A surface that mixes exposed hydrophobic side chains with charged and polar ones poses a chemical problem: a binder has to cover the greasy parts without leaving the polar groups stripped of water and partners. The site on this target, a putative bacterial pre-16S rRNA nuclease, was such a surface, formed by a strand, an adjoining loop and nearby helices.

Target sequence: MRILGIDFGKKRVGLSLTDEKGMMAFPHGVYENDFTLLKRVVALINEKGVGEIVIGHSLDKAGKPNEIHKRVEEFVTDLTLETGLPIHLEPEQYTTQAALRIQGRNAMTDAAAATLILENFITRHKNN

Starting minibinder, 75 residues: SEDEIRENLAIFREIFIQYAKRRLEEDPGEEAIKEIIRNFYRMFFSLAEVLNIEDPELYKELFEEAFEEFKKELQ

Co-folded model of the target and the binder:
């Protein structure tokens, strides 16, 4: 089954998906973070046959939780109630060259962030 | 803009290198290399759709550039 990667942002949400075997992450797109977000994500989950979800967001350089973390927790709750799927929260610090470029964020980099989150998750769980 | 597209390509090149290294650690054979190359094509196609790259000549130029950089980094 596919794994869905989400970079949850204030204005936009970046999306990534694995292949059906969960071996490699691919960029999927960007949704607006508005009142339609939950419905659109649930629709994507059903359309693509998603069996597992990974959600993260950038921390500041000090690694401190930011105000968006509470909004992420609310979204996780709603998504769990709608889908019953396992959801992993991965608040990560970006210390690679890719992470440094993501700090200059625009709409196009949100999908990259979601892909990085998902690829890191795969790497971590494939080795353990 | 084209500058933003190239910025995203650089980010995805690093992500793809991470995947490629993990895949080669699992199986450092010729089949792994063939799979990695196939997945480079798939990754680039997915990225081009996300970035809305519609010009075929720009697509070709960006693909060739990204592939050469990937080969250099993979050694």
């Amino acid at each position: 089954m596919r794994i869905l990667g989400i970079d949850f942002g204030k204005k936009r949400v970046g999306l990534s998906l694995t292949d059906e075997k969960g071996m490699m992450a691919f960029p999927h797109g960007v949704y607006e973070n508005d009142f339609t977000l939950l419905k659109r994500v649930v629709a994507l989950i059903n359309e693509k046959g998603v069996g597992e979800i990974v959600i993260g967001h950038s921390l500041d350089k000090a690694g401190k939780p930011n105000e968006i973390h509470k909004r992420v927790e609310e979204f996780v709750t709603d998504l769990t109630l709608e889908t019953g799927l396992p959801i992993h929260l991965e608040p990560e610090q970006y210390t690679t060259q890719a992470a440094l470029r993501i700090q200059g964020r625009n709409a196009m980099t949100d999908a990259a962030a979601a892909t990085l989150i998902l690829e890191n998750f795969i790497t971590r769980h494939k080795n353990n | 803009s084209e500058d933003e597209i190239r910025e995203n390509l650089a980010i995805f090149r690093e992500i793809f290198i991470q995947y490629a290294k993990r895949r080669l650690e699992e199986d450092p054979g010729e089949e792994a290399i063939k799979e990695i190359i196939r997945n480079f094509y798939r990754m680039f196609f997915s990225l081009a759709e996300v970035l809305n790259i519609e010009d075929p000549e720009l697509y070709k130029e960006l693909f060739e550039e990204a592939f050469e950089e990937f080969k250099k980094e993979l050694q």

All structures and outcomes described here were computed rather than measured, and real binding may differ.

The starting design, the first lead, laid helix 1 mainly against the target's helices and helix 2 along its strand. The first candidate changed serine 46 to asparagine, and computed binding went down. On binder helix 2, Ser46 had rested against the target's Pro27, and the longer amide reached Phe26 as well. Placing a larger polar group against these nonpolar rings may have cost more than the added contact returned.

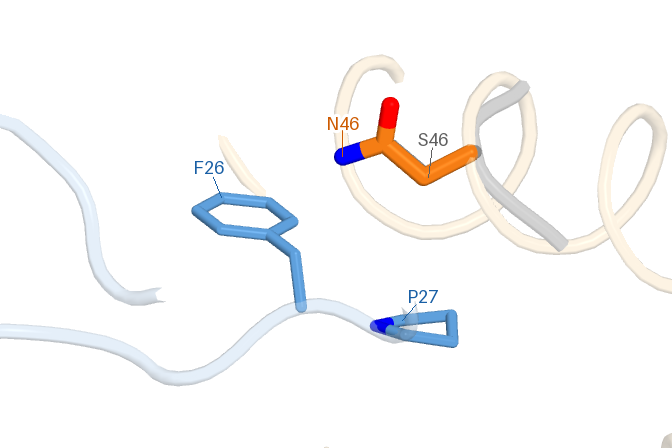
Serine 46 to asparagine, with the old side chain gray, the new one orange, and the target's Phe26 and Pro27 blue. In every panel, a dashed line is a polar contact in that particular model; the text follows the consensus of the predictions, so the two can differ.

Swapping glutamate 4 to aspartate and tyrosine 19 to phenylalanine, both on helix 1, lowered predicted affinity. Glu4 had only grazed the target's Asn106, while Tyr19 lay against its Met24. The candidate could not be placed reliably, so the effects of a shorter acid and a missing hydroxyl remained unclear.

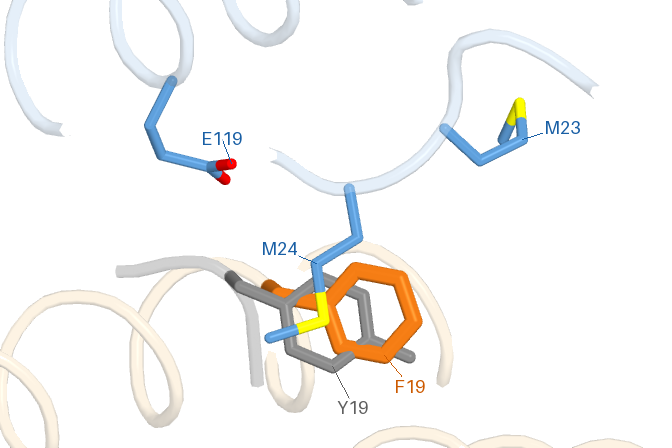
Tyrosine 19 to phenylalanine, near the target's Met23, Met24 and Glu119.

With arginine 22 to tryptophan and serine 46 to isoleucine, the design was predicted to bind far worse. From helix 1, Arg22 had formed a salt bridge with the target's Glu119 and hydrogen bonds to its Thr123 and Met23 backbone. An uncharged indole could hardly reproduce that network, though no dependable pose emerged and Ile46 may have contributed.

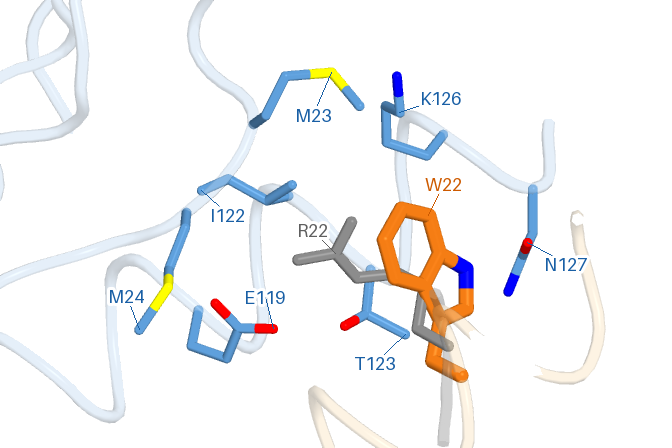
Arginine 22 to tryptophan, laid onto the lead's pose beside the target's Met23, Glu119 and Thr123.

Another candidate combined glutamate 14 to leucine with arginine 22 to glutamine, and computed binding dropped steeply. Its position on the target was uncertain. On helix 1, leucine could not supply Glu14's hydrogen bond to the backbone of target Ala98, and glutamine had no charge to offer target Glu119. Either loss could have mattered.

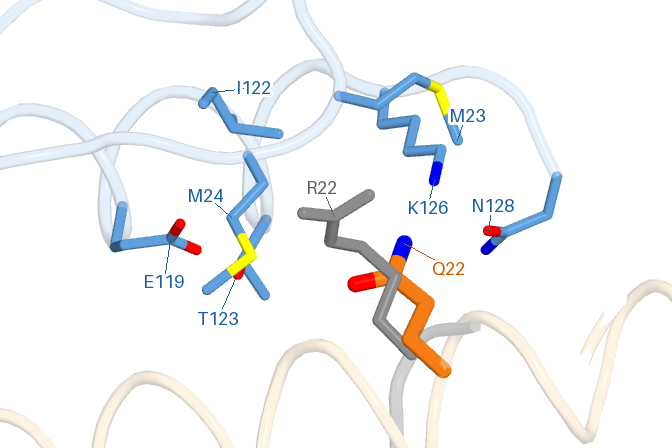
Arginine 22 to glutamine, with the target's Met23, Glu119, Ile122 and Thr123.

Changing tyrosine 19 to isoleucine and glutamate 26 to arginine was expected to reduce affinity greatly. The first swap removed the ring beside target Met24, and the second reversed a helix 1 charge that had skimmed target Lys126. Poorer packing and repulsion were plausible, but there was no trustworthy pose to check.

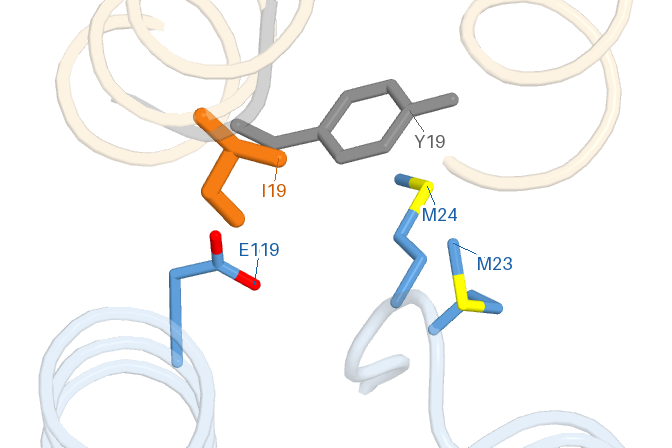
Tyrosine 19 to isoleucine, overlaid on the lead's pose near the target's Met23, Met24 and Glu119.

Glutamate 26 to leucine came next, with valine 50 to lysine, and predicted affinity fell sharply. Val50, on helix 2, had sat against the target's Pro27 and His28, where a long, charged chain may have fitted badly. The complex was too uncertain to confirm this or to clear Leu26.

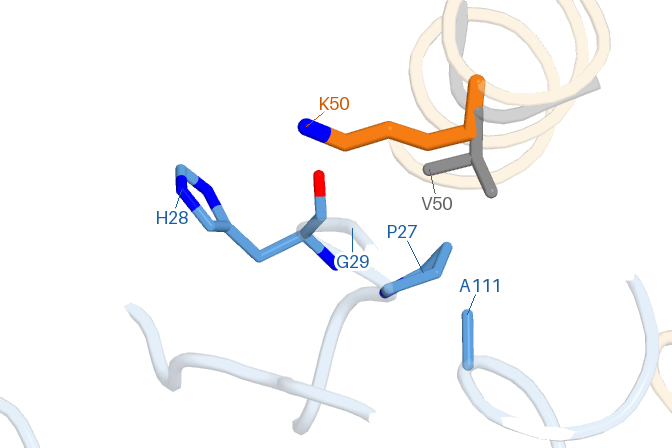
Valine 50 to lysine, superimposed on the lead's pose by the target's Pro27, His28 and Gly29.

The pairing of isoleucine 11 to valine with asparagine 39 to histidine was predicted to bind worse. Ile11 on helix 1 had contacted the target's Arg101 and Ile102, and Asn39 on helix 2 its Met24. One side chain shrank and the other grew, but without a credible pose the cause stayed open.

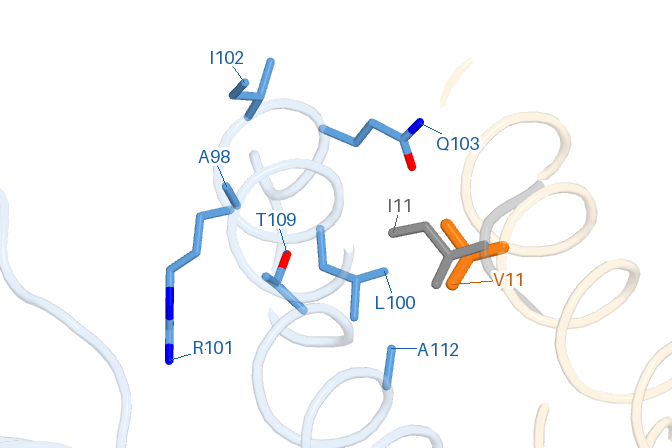
Isoleucine 11 to valine, among the target's Leu100, Arg101 and Ile102.

Swapping methionine 43 to tyrosine sent computed binding up substantially. This helix 2 position touched the target's Met24, Phe26 and Pro27 both before and after, so the broad, rigid ring probably fitted the same patch better than flexible methionine had. Helix 1 contacts also shifted: Phe12 exchanged target Thr115 for Ala111, and Ile15 gained target Ala112. This candidate became the current lead.

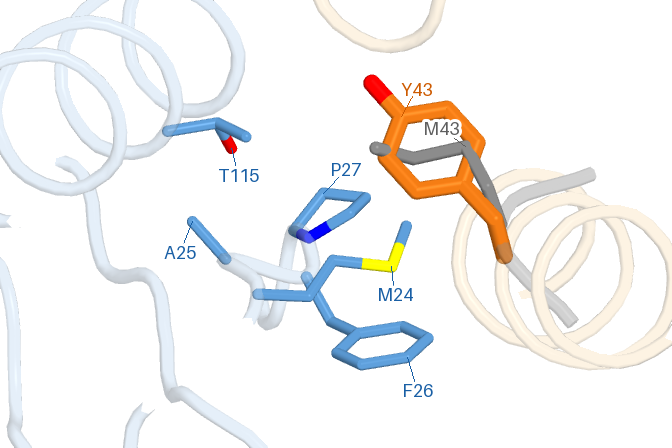
Methionine 43 to tyrosine, against the target's Met24, Phe26 and Pro27.

On that background, asparagine 39 to lysine lowered predicted affinity. Lysine kept the contact with target Met24 and added a salt bridge to target Asp19, but the binder's Arg42 now lay near the target's Arg2. That repulsion may have contributed, and an exposed salt bridge often barely repays the cost of shedding water.

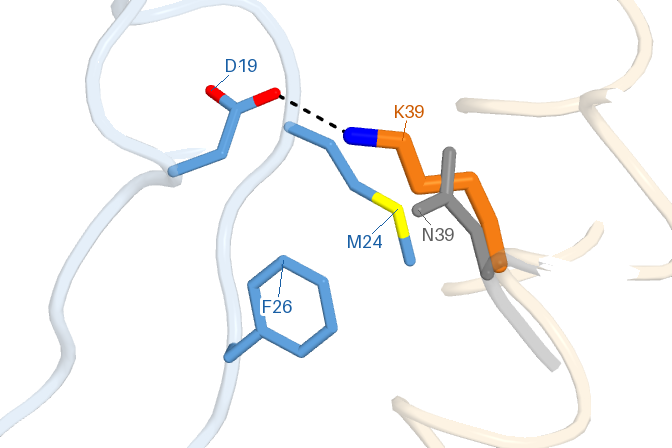
Asparagine 39 to lysine, beside the target's Asp19, Met24 and Phe26.

Glutamate 7 to lysine, together with leucine 51 to valine, was expected to reduce affinity. Position 7 on helix 1 still only brushed target Gln103, and position 51 on helix 2 still met target Met108. Valine may have covered that methionine less well, but the contacts, which included gains elsewhere, gave no clear explanation.

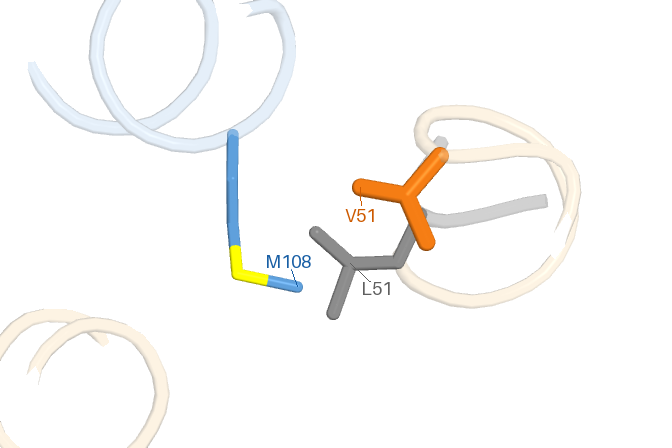
Leucine 51 to valine, next to the target's Met108.

When the swap was tyrosine 19 to glutamine alone, computed binding went far down. Glutamine retained target Met24, reached Ala25 and Glu119, and hydrogen-bonded to the Ala25 backbone, while the binder's Leu47 lost target Pro27. An aromatic face over Met24 was apparently worth more than a wider set of contacts from a polar chain.

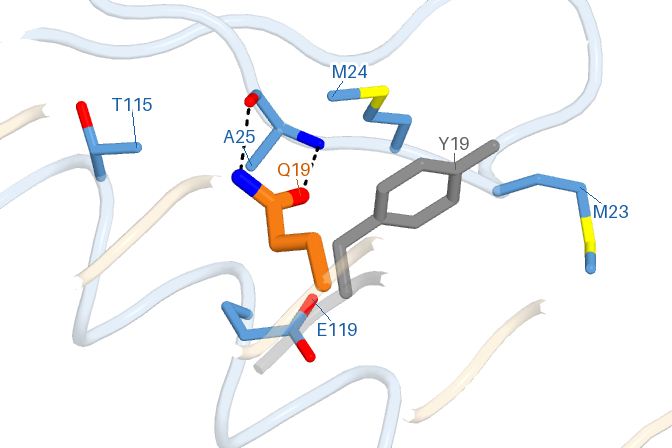
Tyrosine 19 to glutamine, with the target's Met24, Ala25 and Glu119.

A candidate carrying phenylalanine 12 to tyrosine and glutamine 18 to lysine, both on helix 1, was predicted to bind better. Tyr12 kept the ring against the target's Pro27, Ala111 and Ala112 and added hydrogen bonds to the backbone of its Met108 and Ala112. Position 18 traded a hydrogen bond to target Asn120 for contact with Leu116, and the binder's Ile11 lost target Leu100. A hydroxyl with ready partners was an appealing explanation, but neither swap was tested alone. Both joined Tyr43 in the current lead.

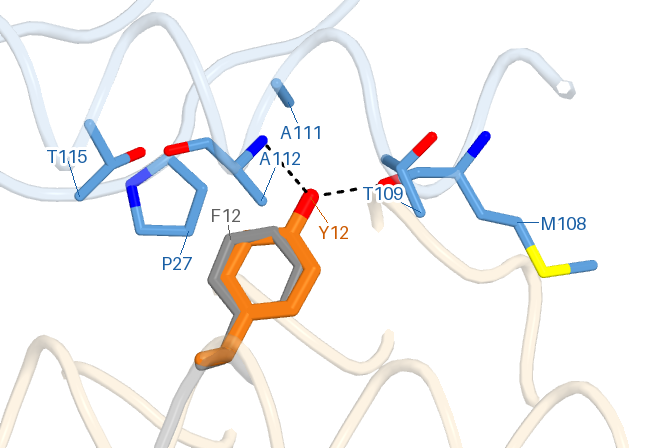
Phenylalanine 12 to tyrosine, among the target's Pro27, Met108, Ala111 and Ala112.

Combining tyrosine 19 to glutamine with asparagine 39 to lysine made predicted affinity fall steeply. The hydrogen bond to target Ala25 and the salt bridge to target Asp19 both reappeared, but the binder's Tyr43 lost target Met24 and its Ile15 lost target Glu119. The new polar links seemed to come at the expense of packing.

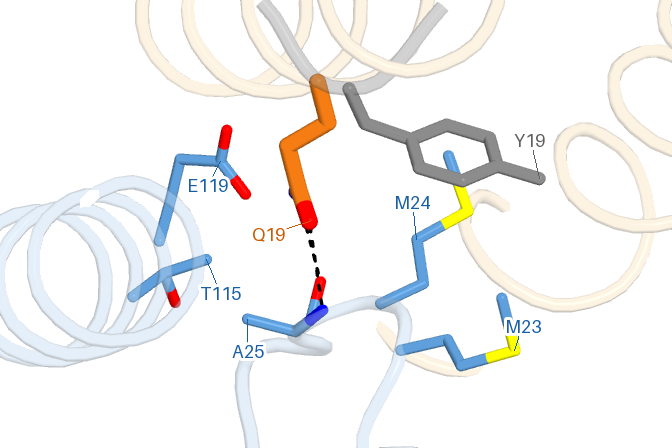
Tyrosine 19 to glutamine, near the target's Met23, Met24, Ala25 and Glu119.

Asparagine 39 to lysine was then tried by itself on the current lead, and computed binding dropped sharply. The bridge to target Asp19 formed again. Across the interface, however, the binder's Tyr12 lost its hydrogen bond to target Met108 and its contact with Ala111, and binder Ile15 left target Ala112. Accommodating lysine may have shifted the whole binder slightly.

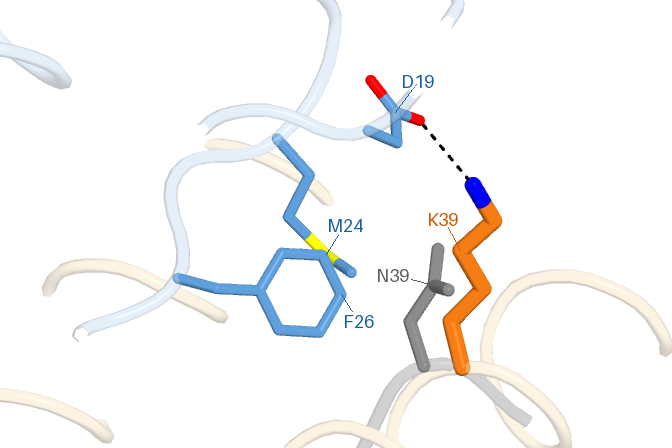
Asparagine 39 to lysine, with the target's Asp19, Met24 and Phe26.

Changing isoleucine 15 to valine was expected to reduce affinity. The shorter helix 1 side chain still reached the target's Thr115, Leu116 and Glu119, but no longer Ala112. The binder's Tyr12 also lost its hydrogen bond to target Met108, suggesting that isoleucine's extra carbon had helped seat this stretch of helix.

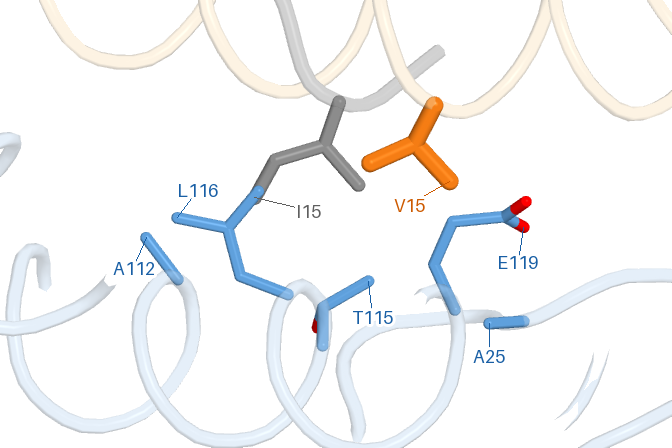
Isoleucine 15 to valine, facing the target's Ala112, Thr115, Leu116 and Glu119.

With phenylalanine 63 to tyrosine, predicted affinity stayed about the same. Neither ring made lasting contact with the target from this helix 3 position, so the hydroxyl presumably had nothing to add. The swap was not kept.

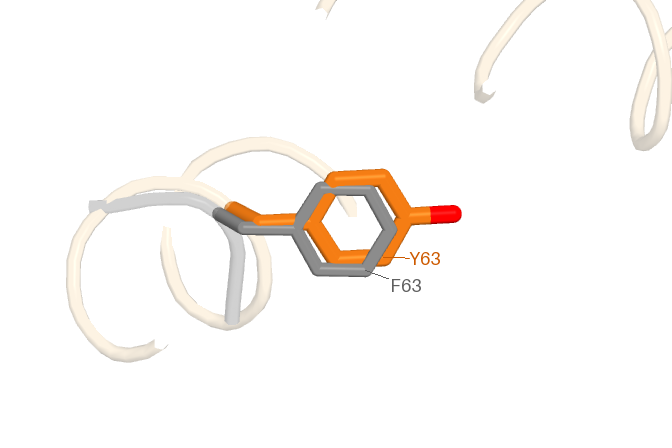
Phenylalanine 63 to tyrosine, with no target residue near enough to draw.

A candidate with tyrosine 19 to valine and tyrosine 43 to isoleucine was predicted to bind far worse. Both rings had bordered target Met24, and Tyr43 had also covered target Phe26 and Pro27. Short, branched chains probably could not span that patch, although no reliable complex was obtained.

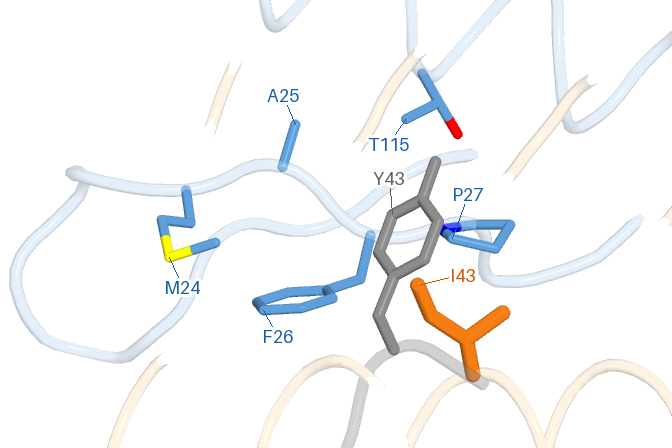
Tyrosine 43 to isoleucine, by the target's Met24, Phe26 and Pro27.

Tyrosine 19 to glutamine, paired with lysine 71 to isoleucine, brought computed binding down. Position 71 on helix 3 had no persistent target contact either way. Gln19 again bonded to the backbone of target Ala25, while binder Tyr43 lost target Met24 and binder Arg22 lost its hydrogen bond to target Thr123. Given its earlier result alone, Gln19 was the likelier cause.

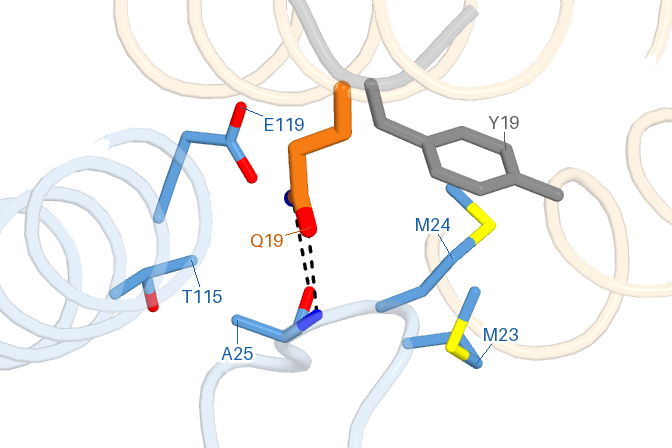
Tyrosine 19 to glutamine, alongside the target's Met24, Ala25, Thr115 and Glu119.

Swapping asparagine 39 to lysine and arginine 42 to aspartate caused a large fall in predicted affinity. Lys39 bridged to target Asp19, but Asp42 on helix 2 scarcely reached target Phe26, against which arginine had rested. The binder's Tyr12 and Ile15 lost the same contacts as with Lys39 alone. Removing the positive charge at 42 brought no rescue, so repulsion from target Arg2 seemed insufficient to explain lysine's cost.

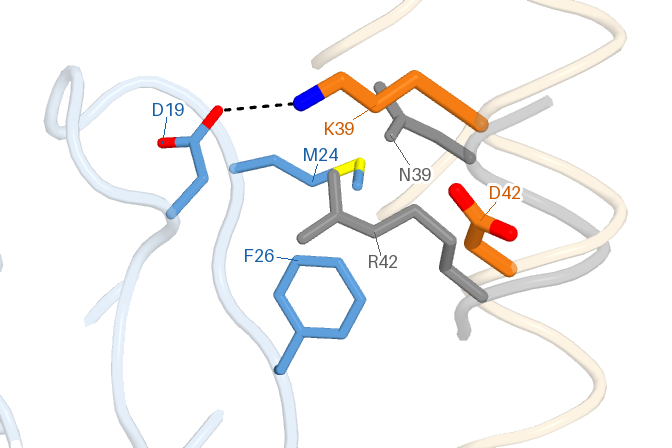
Asparagine 39 to lysine and arginine 42 to aspartate, near the target's Asp19, Met24 and Phe26.

The best design overall carried methionine 43 to tyrosine, phenylalanine 12 to tyrosine and glutamine 18 to lysine, and was predicted to bind far better than the start, with a confidently modelled interface.

Final sequence: SEDEIRENLAIYREIFIKYAKRRLEEDPGEEAIKEIIRNFYRYFFSLAEVLNIEDPELYKELFEEAFEEFKKELQ

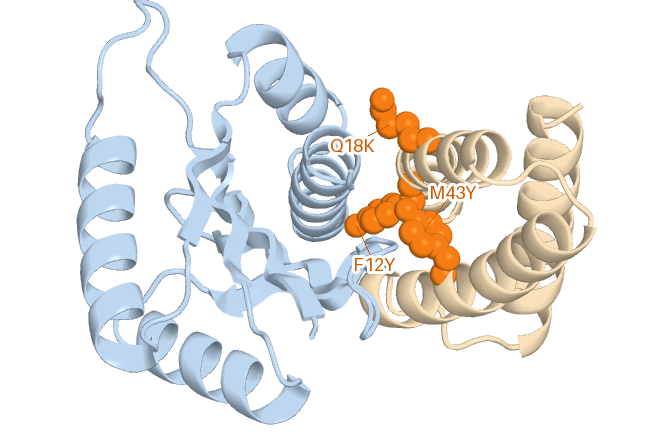
The whole final complex, with the target pale blue, the binder pale orange and the side chains that differ from the start as orange spheres.

The predictions favored a binder that covered the target's Met24, Phe26 and Pro27 with aromatic rings, with single swaps supporting tyrosine at both 19 and 43. Against the target's helix they favored the full bulk of Ile15 and, as a pair, Lys18 and a Tyr12 whose hydroxyl could reach the backbone. The binder's Arg22 and Glu26 complemented the target's Glu119 and Lys126, and its hydrophobic Val50 and Leu51 met target Pro27 and Met108, though these positions were only ever changed alongside others.

At binder positions 39 and 46, the predictions preferred compact, neutral asparagine and serine, respectively. They argued against lysine at 39, against shortening hydrophobic side chains in the interface, and against giving up a well-placed ring for a new hydrogen bond. On this target, an added polar contact appeared worthwhile only when the main packing was preserved.